Stepwise changes to an antibody Fv against a MerR family regulatory protein

Target sequence: MGQPENRLDDEDYPAYTMGRAAEIVGCSPDFLRKLGEAKLIEPLRSDGGHRRYSRYQIRLAARAREMCDEGTDIASACRIIILEDQLEEALRQNQARQDD

Starting Fv: VH: EVQLQQSGPELVKPGASVKMSCKASGYTFTSRYSHWVKQKPGQGLEWIGYIDTKYDTIKYNEKFKGKATLTSDKSSSTAYMELSSLTSEDSAVYYCARSLSFGYWGQGTLVTVSA VL: DIVMTQSPATLSVTPGDRVSLSCRASQSRIGLVHWYRQKSHESPRLLIKYEFLRASGIPSRFSGSGSGSDFTLSINSVEPEDVGVYYCQNFDPTFNTFGSGTKLEIK

The predicted pose of the binder on its target:
């Protein structure tokens, strides 16, 4: 029994269809596809447009949509989110060193 | 600065209708949905619905279908909610809020339904 | 319909206490969870969005976590200004609901 075909981590289960994810985010399915093209979100299942999204990926899409609604283009929004997450990780690592 | 300015308090009789407004400023009105929330005195929050201010598409909480009617006016950046066939159960503060995470709320409109 | 159950209903604390407010969804397939604080006679204020992100201007003593159907708002050192009612929200256009609230008060 392997876990590679398994469900996502606990925040990623149950998996969401593209239609359901788009509904929760309040965006078009095409918006979600564009987030994939920009490398922000890669759905765990893809089946001729039959993508499955985790809760984590839905949260990323919501962050991106908020930025795009304020006028940021999708590619820039995705890059900013990726950089913000990298910065948070770097700051967390720096705090751990100071606590040592 | 994002602001949602709501219309003033309303004292109305049972069976009447009331229409309240939520004027948006500090952002592009059509870039975010306008949401409405009910709060009866001393009670919790109850979501009424939203209007997509770009396309005027509307989603209601099933509980409020037939009670609330949502509209908007892009030229004045104003969302509206009309409550019909008022009863004492409609006495509450009504808030507007901006999508998605409701980071900005109006100050609330108090509706008092009194015989 | 999804019910968001908050506990405890009231929490009385001393400044400096670490507290956790619970929000449980009636099912695991829900939308995104947000947290708000409402002070007396004020509009609600967004604290935590998308389950874990602090909203702009929210102090770092506030944090959010959760998995499955269980969500938690934590305040690692309560201050007197934190008095108010805290609401969790399932944000999903088809079944958007708020929890019943947890009232936080100072002893």
């Amino acid at each position: 029994m392997g876990q590679p075909e398994n469900r996502l981590d606990d925040e990623d289960y149950p998996a969401y269809t593209m239609g359901r994810a788009a509904e929760i985010v309040g965006c078009s399915p095409d918006f979600l596809r564009k987030l994939g093209e920009a490398k922000l979100i890669e759905p765990l299942r893809s089946d001729g447009g039959h993508r499955r999204y985790s809760r984590y990926q839905i949260r990323l899409a919501a962050r991106a949509r908020e930025m795009c609604d304020e006028g940021t283009d999708i590619a820039s929004a995705c890059r900013i989110i990726i950089l913000e997450d990298q910065l948070e990780e770097a700051l967390r690592q720096n705090q751990a060193r100071q606590d040592d | 600065e994002v602001q949602l300015q709501q219309s003033g308090p309303e004292l109305v009789k049972p069976g009447a209708s009331v229409k309240m407004s939520c004027k948006a400023s500090g952002y592009t009105f059509t870039s975010r949905y306008s949401h409405w929330v009910k709060q009866k005195p001393g009670q919790g929050l109850e979501w009424i619905g939203y209007i997509d201010t770009k396309y005027d598409t509307i989603k209601y909480n099933e509980k409020f279908k037939g009670k609330a009617t949502l509209t908007s006016d892009k030229s004045s950046s104003t969302a509206y909610m009309e409550l019909s066939s008022l009863t004492s159960e409609d006495s509450a503060v009504y808030y507007c809020a901006r999508s998605l995470s409701f980071g900005y709320w109006g100050q609330g409109t108090l509706v008092t339904v009194s015989a | 319909d999804i019910v968001m159950t908050q506990s405890p209903a009231t929490l009385s604390v001393t400044p400096g206490d670490r507290v956790s407010l619970s929000c449980r969804a009636s099912q695991s397939r829900i939308g995104l969870v947000h947290w708000y604080r409402q002070k007396s006679h004020e509009s609600p204020r967004l604290l935590i969005k998308y389950e874990f992100l602090r909203a702009s201007g929210i102090p770092s003593r506030f944090s959010g976590s959760g998995s499955g159907s269980d969500f938690t708002l934590s305040i690692n050192s309560v201050e007197p200004e934190d008095v108010g009612v805290y609401y969790c929200q399932n944000f999903d256009p088809t079944f958007n609901t708020f929890g019943s609230g947890t009232k936080l008060e100072i002893k």

The target was a MerR family regulatory protein from Actinomycetes, possibly a single domain of it. Binder residues are marked VH or VL, and unmarked residues belong to the target. Numbering runs sequentially along each chain and follows no antibody scheme.

The site was mostly helical. In the starting model, VL CDR3 lay against Arg20, Glu23 and Ile24, while VL CDR1 hydrogen-bonded to Ala15, Tyr16 and Arg55. VL CDR2 covered the stretch from Arg55 to Glu66, and the VH loops reached Arg65, Glu66, Asp69 and Glu70. All structures and binding effects here are model predictions, so experiments might show something different.

Step 1 was VH Tyr33Leu + VH Ser101Thr + VL Tyr50Lys, which was predicted to impair binding severely. VL Tyr50 had rested on Arg59, Ala62 and Arg63 and, like VH Ser101, hydrogen-bonded to Glu66. VH Tyr33 had no consistent contact. The variant could not be placed reliably on the target. A lysine among arginines may have been repelled, but no single change could be blamed.

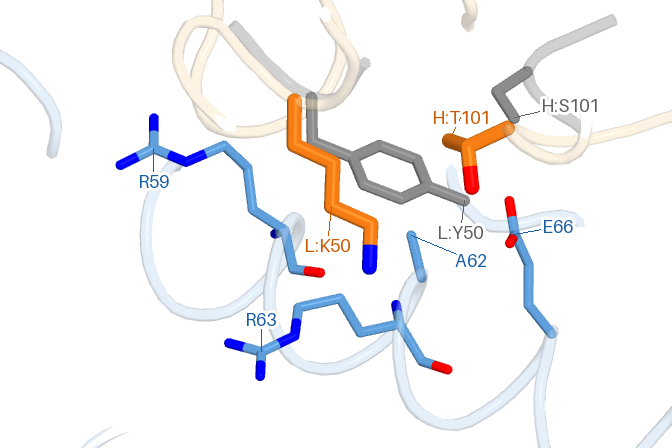
VL Tyr50Lys and VH Ser101Thr are overlaid on the earlier pose near Arg59, Ala62, Arg63 and Glu66, with old side chains gray, new ones orange and target residues blue. In every panel, a dashed line is a polar contact in that particular model; some don't hold up in repeat predictions, and the text doesn't count them.

After VL Phe91Trp in step 2, the predicted affinity was higher. The phenylalanine in CDR3 had only grazed Ile24, whereas the tryptophan hydrogen-bonded to its backbone. The larger indole ring carries an NH donor that phenylalanine lacks, which probably suited this spot. This variant became the running best.

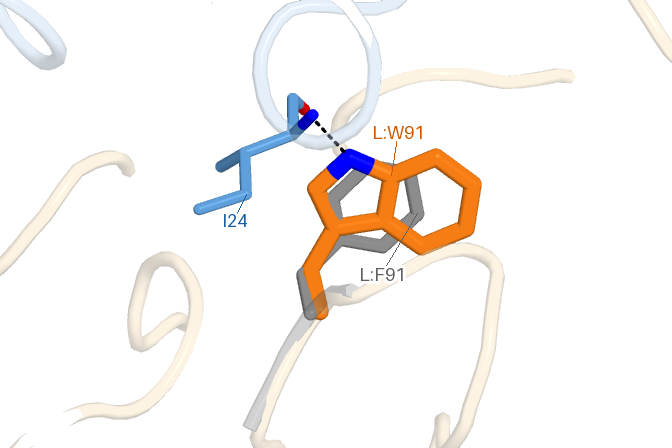
VL Phe91Trp is shown beside Ile24.

In step 3, the VL Tyr50Phe variant's modelled engagement with the target faded sharply, and the change was dropped. The tyrosine had leaned on Ala62 and Glu66 in the running best, and the variant gave no dependable pose. Loss of the hydroxyl was the only chemical difference, but the starting model's hydrogen bond to Glu66 was not evident in the running best, so the contacts left the cause uncertain.

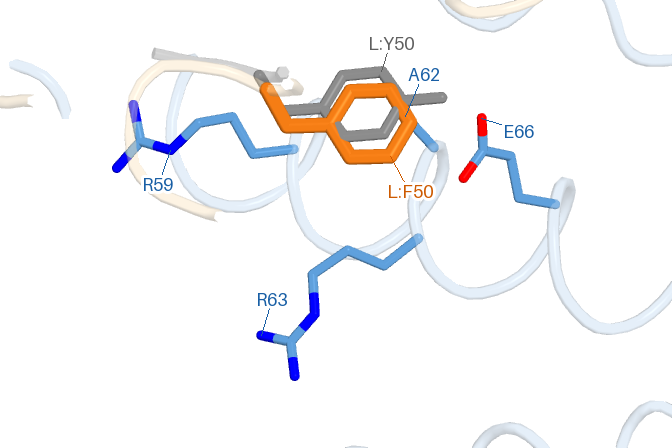
VL Tyr50Phe is shown with Arg59, Ala62, Arg63 and Glu66.

The prediction for step 4 was that VL Ile30Val weakened binding. The backbone hydrogen bonds from this CDR1 position to Tyr16 and Arg55 dwindled to glancing contact, and VL Gly31 lost its own bond to Arg55. Since these were main-chain interactions, the isoleucine may have helped indirectly by positioning the loop. It was retained.

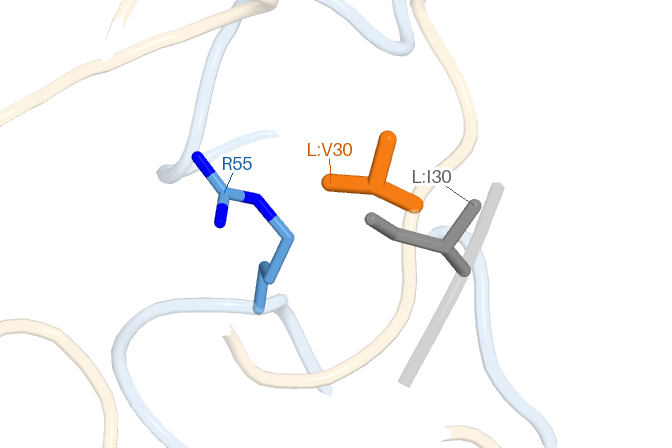
VL Ile30Val is shown beside Arg55.

For computed binding, step 5's VL Ser28Asp + VL Tyr50Phe + VL Leu53Phe was detrimental and was not kept. VL Asp28 sat closer against Leu8 than the serine had, VL Phe50 touched Ala62, Arg63 and Glu66, and VL Phe53 preserved the contact with Arg63. However, VL Ile30 lost its backbone bond to Tyr16, which may have outweighed the added packing. Unlike step 3, this variant held a pose without the tyrosine hydroxyl.

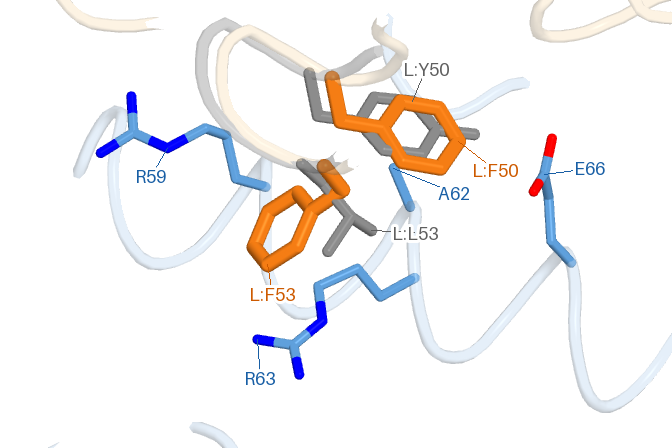
VL Tyr50Phe and VL Leu53Phe are shown with Arg59, Ala62, Arg63 and Glu66.

The VL Gly31Ser variant of step 6 was predicted to be a far weaker binder than the running best. The glycine backbone had hydrogen-bonded to Arg55, and with serine no trustworthy complex emerged. Glycine fits tight spaces and adopts backbone angles that other residues resist, and CDR1 may have needed either property.

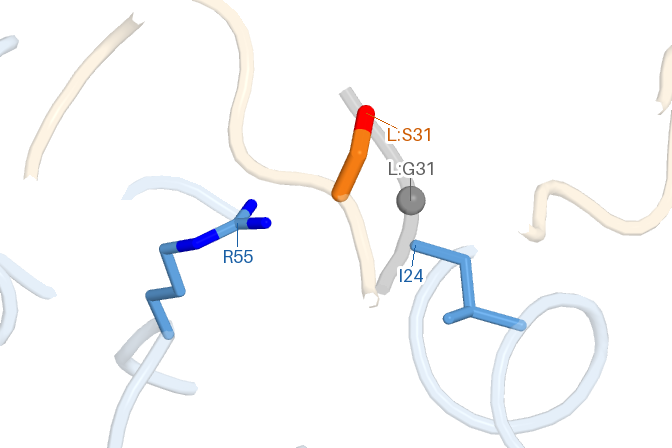
VL Gly31Ser is overlaid on the earlier pose near Ile24 and Arg55.

Step 7 brought VH Ser101Asn + VL Gly31Leu + VL Phe52Leu, which greatly impaired modelled binding. The original residues had supplied a hydrogen bond to Glu66, a backbone bond to Arg55 and packing against Arg59, respectively. The variant's placement was too uncertain to interpret. In light of step 6, losing the glycine was a plausible cause, though the other changes could have contributed.

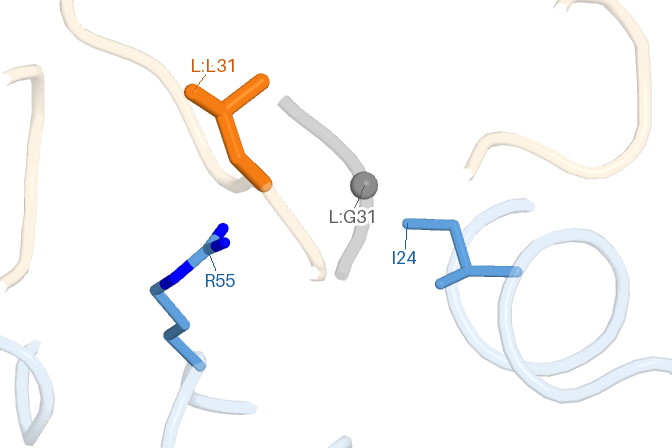
VL Gly31Leu is overlaid on the earlier pose near Ile24 and Arg55.

After VL Glu51Ile in step 8, the expected affinity was much lower. This CDR2 glutamate had formed salt bridges with Arg55 and Arg59, and the variant found no convincing binding mode. A hydrophobic side chain presumably left those arginines without a nearby countercharge. The step 2 design remained the running best.

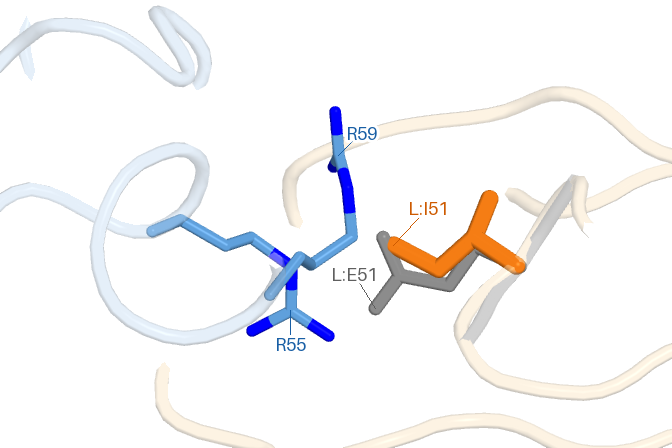
VL Glu51Ile is overlaid on the earlier pose near Arg55 and Arg59.

In step 9, the VL Pro93Met variant's predicted engagement intensified greatly. The CDR3 proline had rested on Glu23 and Ile24. Methionine lay along Ile24, Val25 and Gly26 and made a main-chain hydrogen bond with the Ile24 backbone. Proline has no backbone NH, so the change probably supplied both a donor and a flexible nonpolar side chain. Elsewhere, VH Ser99 and the VH Ser101 backbone gained hydrogen bonds to Glu66. The variant became the running best.

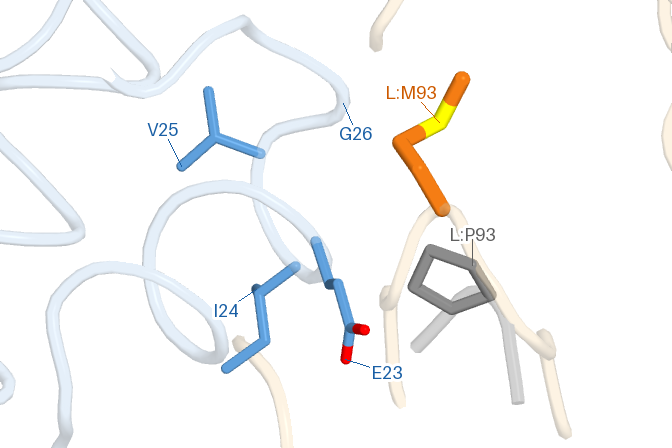
VL Pro93Met is shown with Glu23, Ile24, Val25 and Gly26.

The prediction for step 10 was that VL Trp91Tyr weakened binding. By now the tryptophan nestled against Ile24, Val25 and Ala62, while tyrosine only brushed Ile24. The recently gained VH bonds to Glu66 and the VL Ile30 bond to Tyr16 also disappeared. Like phenylalanine, tyrosine seemed too small to cover this nonpolar patch, and tryptophan stayed.

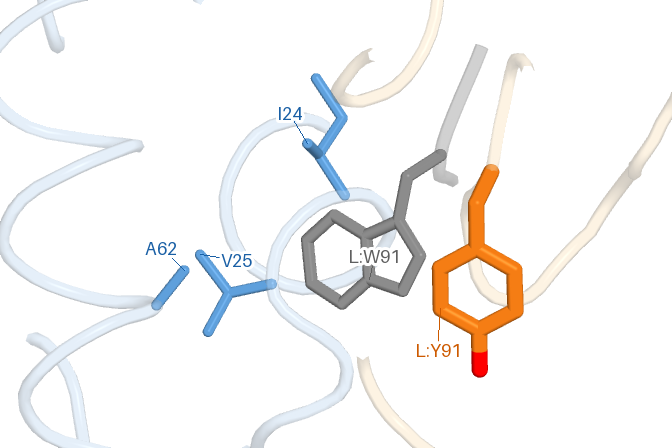
VL Trp91Tyr is shown with Ile24, Val25 and Ala62.

For predicted binding, step 11's VH Ser31Asn + VH Leu100Arg + VL Ile30Val was roughly neutral and was not carried forward. VH Arg100 in CDR3 kept the leucine's packing on Arg65 and Glu66, adding a salt bridge to Asp69 and a hydrogen bond to the Val25 backbone. These gains may have been offset by its positive charge near Arg65 and the loss of the newer VH bonds to Glu66. VH position 31 had no stable contact before or after, and this time VL Val30 kept the bonds to Tyr16 and Arg55.

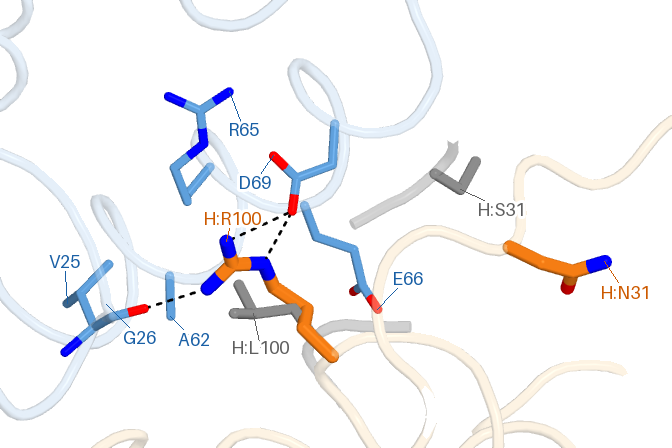
VH Leu100Arg and VH Ser31Asn are shown with Val25, Arg65, Glu66 and Asp69.

In step 12, the variant with VL Ile30Val alone was a far weaker predicted binder than the running best. The backbone bond to Arg55 survived, but the one to Tyr16 went, as did the VH Ser99 bond to Glu66. This echoed step 4 and suggested that the accompanying changes in step 11 had compensated for the valine.

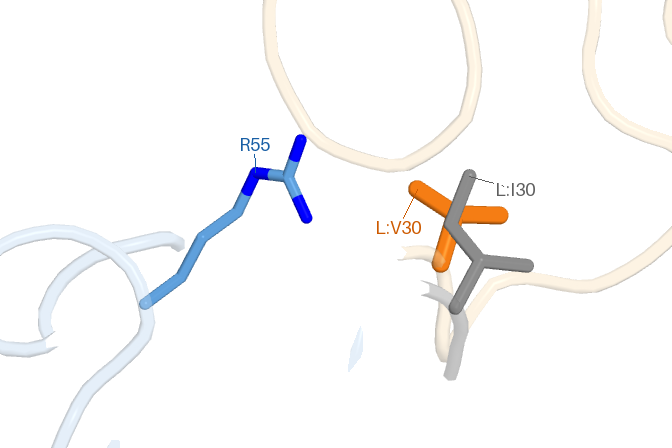
VL Ile30Val is shown beside Arg55.

Step 13 combined VL Arg29Lys + VL Glu51Tyr + VL Phe52Gly, which severely impaired computed binding. VL Lys29 kept contact with Tyr16 and hydrogen-bonded to the Ala15 backbone. VL Tyr51 lay against Arg55 and Arg59 without the former salt bridges, and VL Gly52 gave up the phenylalanine's contact with Arg59. As in step 8, lost charge pairing was a likely contributor, although it was not isolated here. The step 9 design stood.

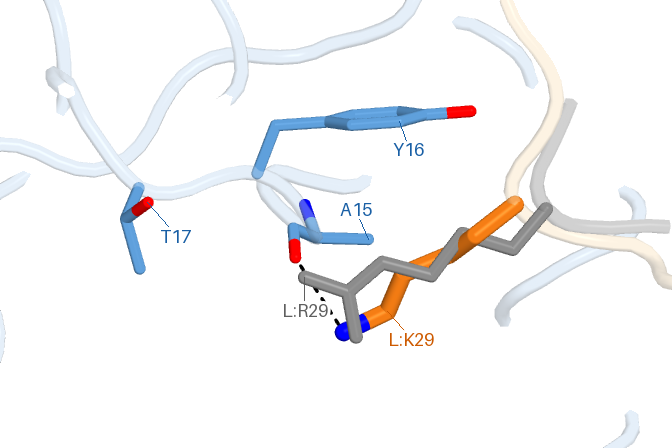
VL Arg29Lys is shown with Ala15, Tyr16 and Thr17.

After VH Ser31Asn + VL Glu51Asp + VL Phe52Arg in step 14, the predicted affinity was higher. VL Asp51 preserved the salt bridges to Arg55 and Arg59, VL Arg52 lay against Arg59 despite their like charges, and VH Asn31 made no lasting contact. New packing appeared between VL Leu32 and Arg55, VL Tyr50 and Arg59, and VL Ser67 and Glu11, while the newer VH bonds to Glu66 were lost. The shorter acid may have drawn VL closer, but credit could not be assigned. All three changes entered the running best.

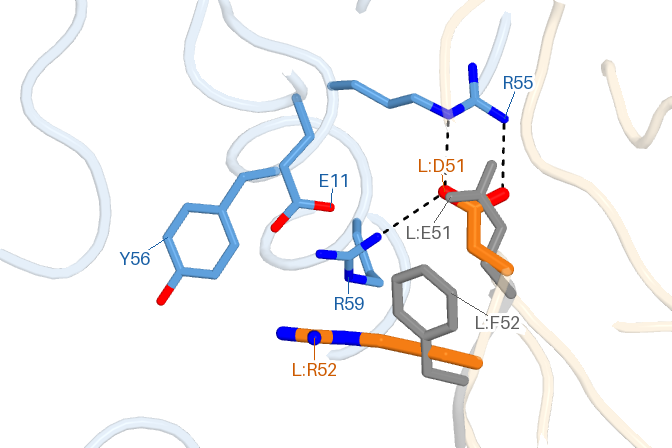
VL Glu51Asp and VL Phe52Arg are shown with Glu11, Arg55, Tyr56 and Arg59.

In step 15, the modelled engagement of the VL Ile30Val + VL Asp51Ile + VL Trp91Gly variant faded drastically. The replaced residues had provided backbone bonds to Tyr16 and Arg55, the arginine salt bridges, and the cover over Ile24, Val25 and Ala62. No reliable pose remained. Earlier steps had found each position sensitive, so all three may have contributed.

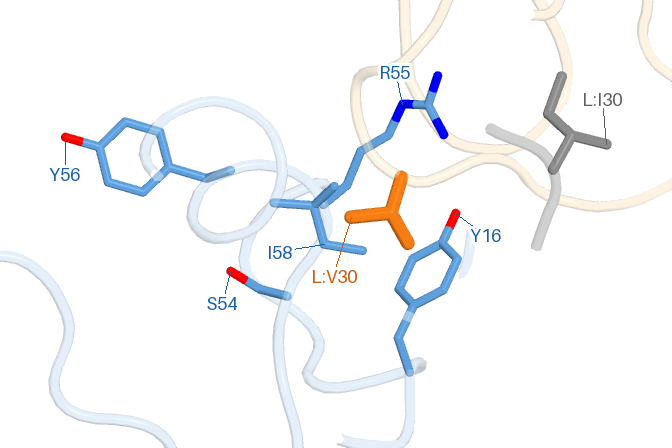
VL Ile30Val is overlaid on the earlier pose near Tyr16, Ser54, Arg55, Tyr56 and Ile58.

The best design overall came from step 14 and carried VH Ser31Asn + VL Glu51Asp + VL Phe52Arg + VL Phe91Trp + VL Pro93Met. It was predicted to bind far better than the start, with a confidently modelled interface.

Final Fv: VH: EVQLQQSGPELVKPGASVKMSCKASGYTFTNRYSHWVKQKPGQGLEWIGYIDTKYDTIKYNEKFKGKATLTSDKSSSTAYMELSSLTSEDSAVYYCARSLSFGYWGQGTLVTVSA VL: DIVMTQSPATLSVTPGDRVSLSCRASQSRIGLVHWYRQKSHESPRLLIKYDRLRASGIPSRFSGSGSGSDFTLSINSVEPEDVGVYYCQNWDMTFNTFGSGTKLEIK

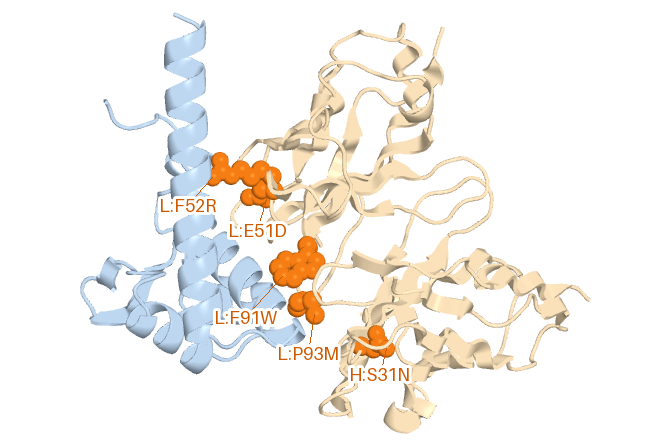
The whole final complex is shown with the target pale blue, the binder pale orange and side chains that differ from the start as orange spheres.

The predictions favored an interface carried mainly by VL. Around Ile24 and Val25, they preferred a large aromatic, VL Trp91, together with VL Met93, which offered nonpolar reach and a free backbone NH. Opposite Arg55 and Arg59, they favored an acid at VL position 51, either aspartate or glutamate. VL Ile30 and VL Gly31 appeared to hold the CDR1 backbone against Tyr16 and Arg55, and tyrosine fared best at VL position 50, over Ala62 and Glu66. In the final model, VL Lys49, VH Ser101 and VH Arg32 also paired with the acidic Glu66 and Asp69, though none was tested alone.

The predictions argued against removing the charge at VL position 51, giving VL Gly31 a side chain, shrinking VL Trp91 or keeping proline at VL position 93. Even the conservative VL Ile30Val and VL Tyr50Phe were disfavored on their own.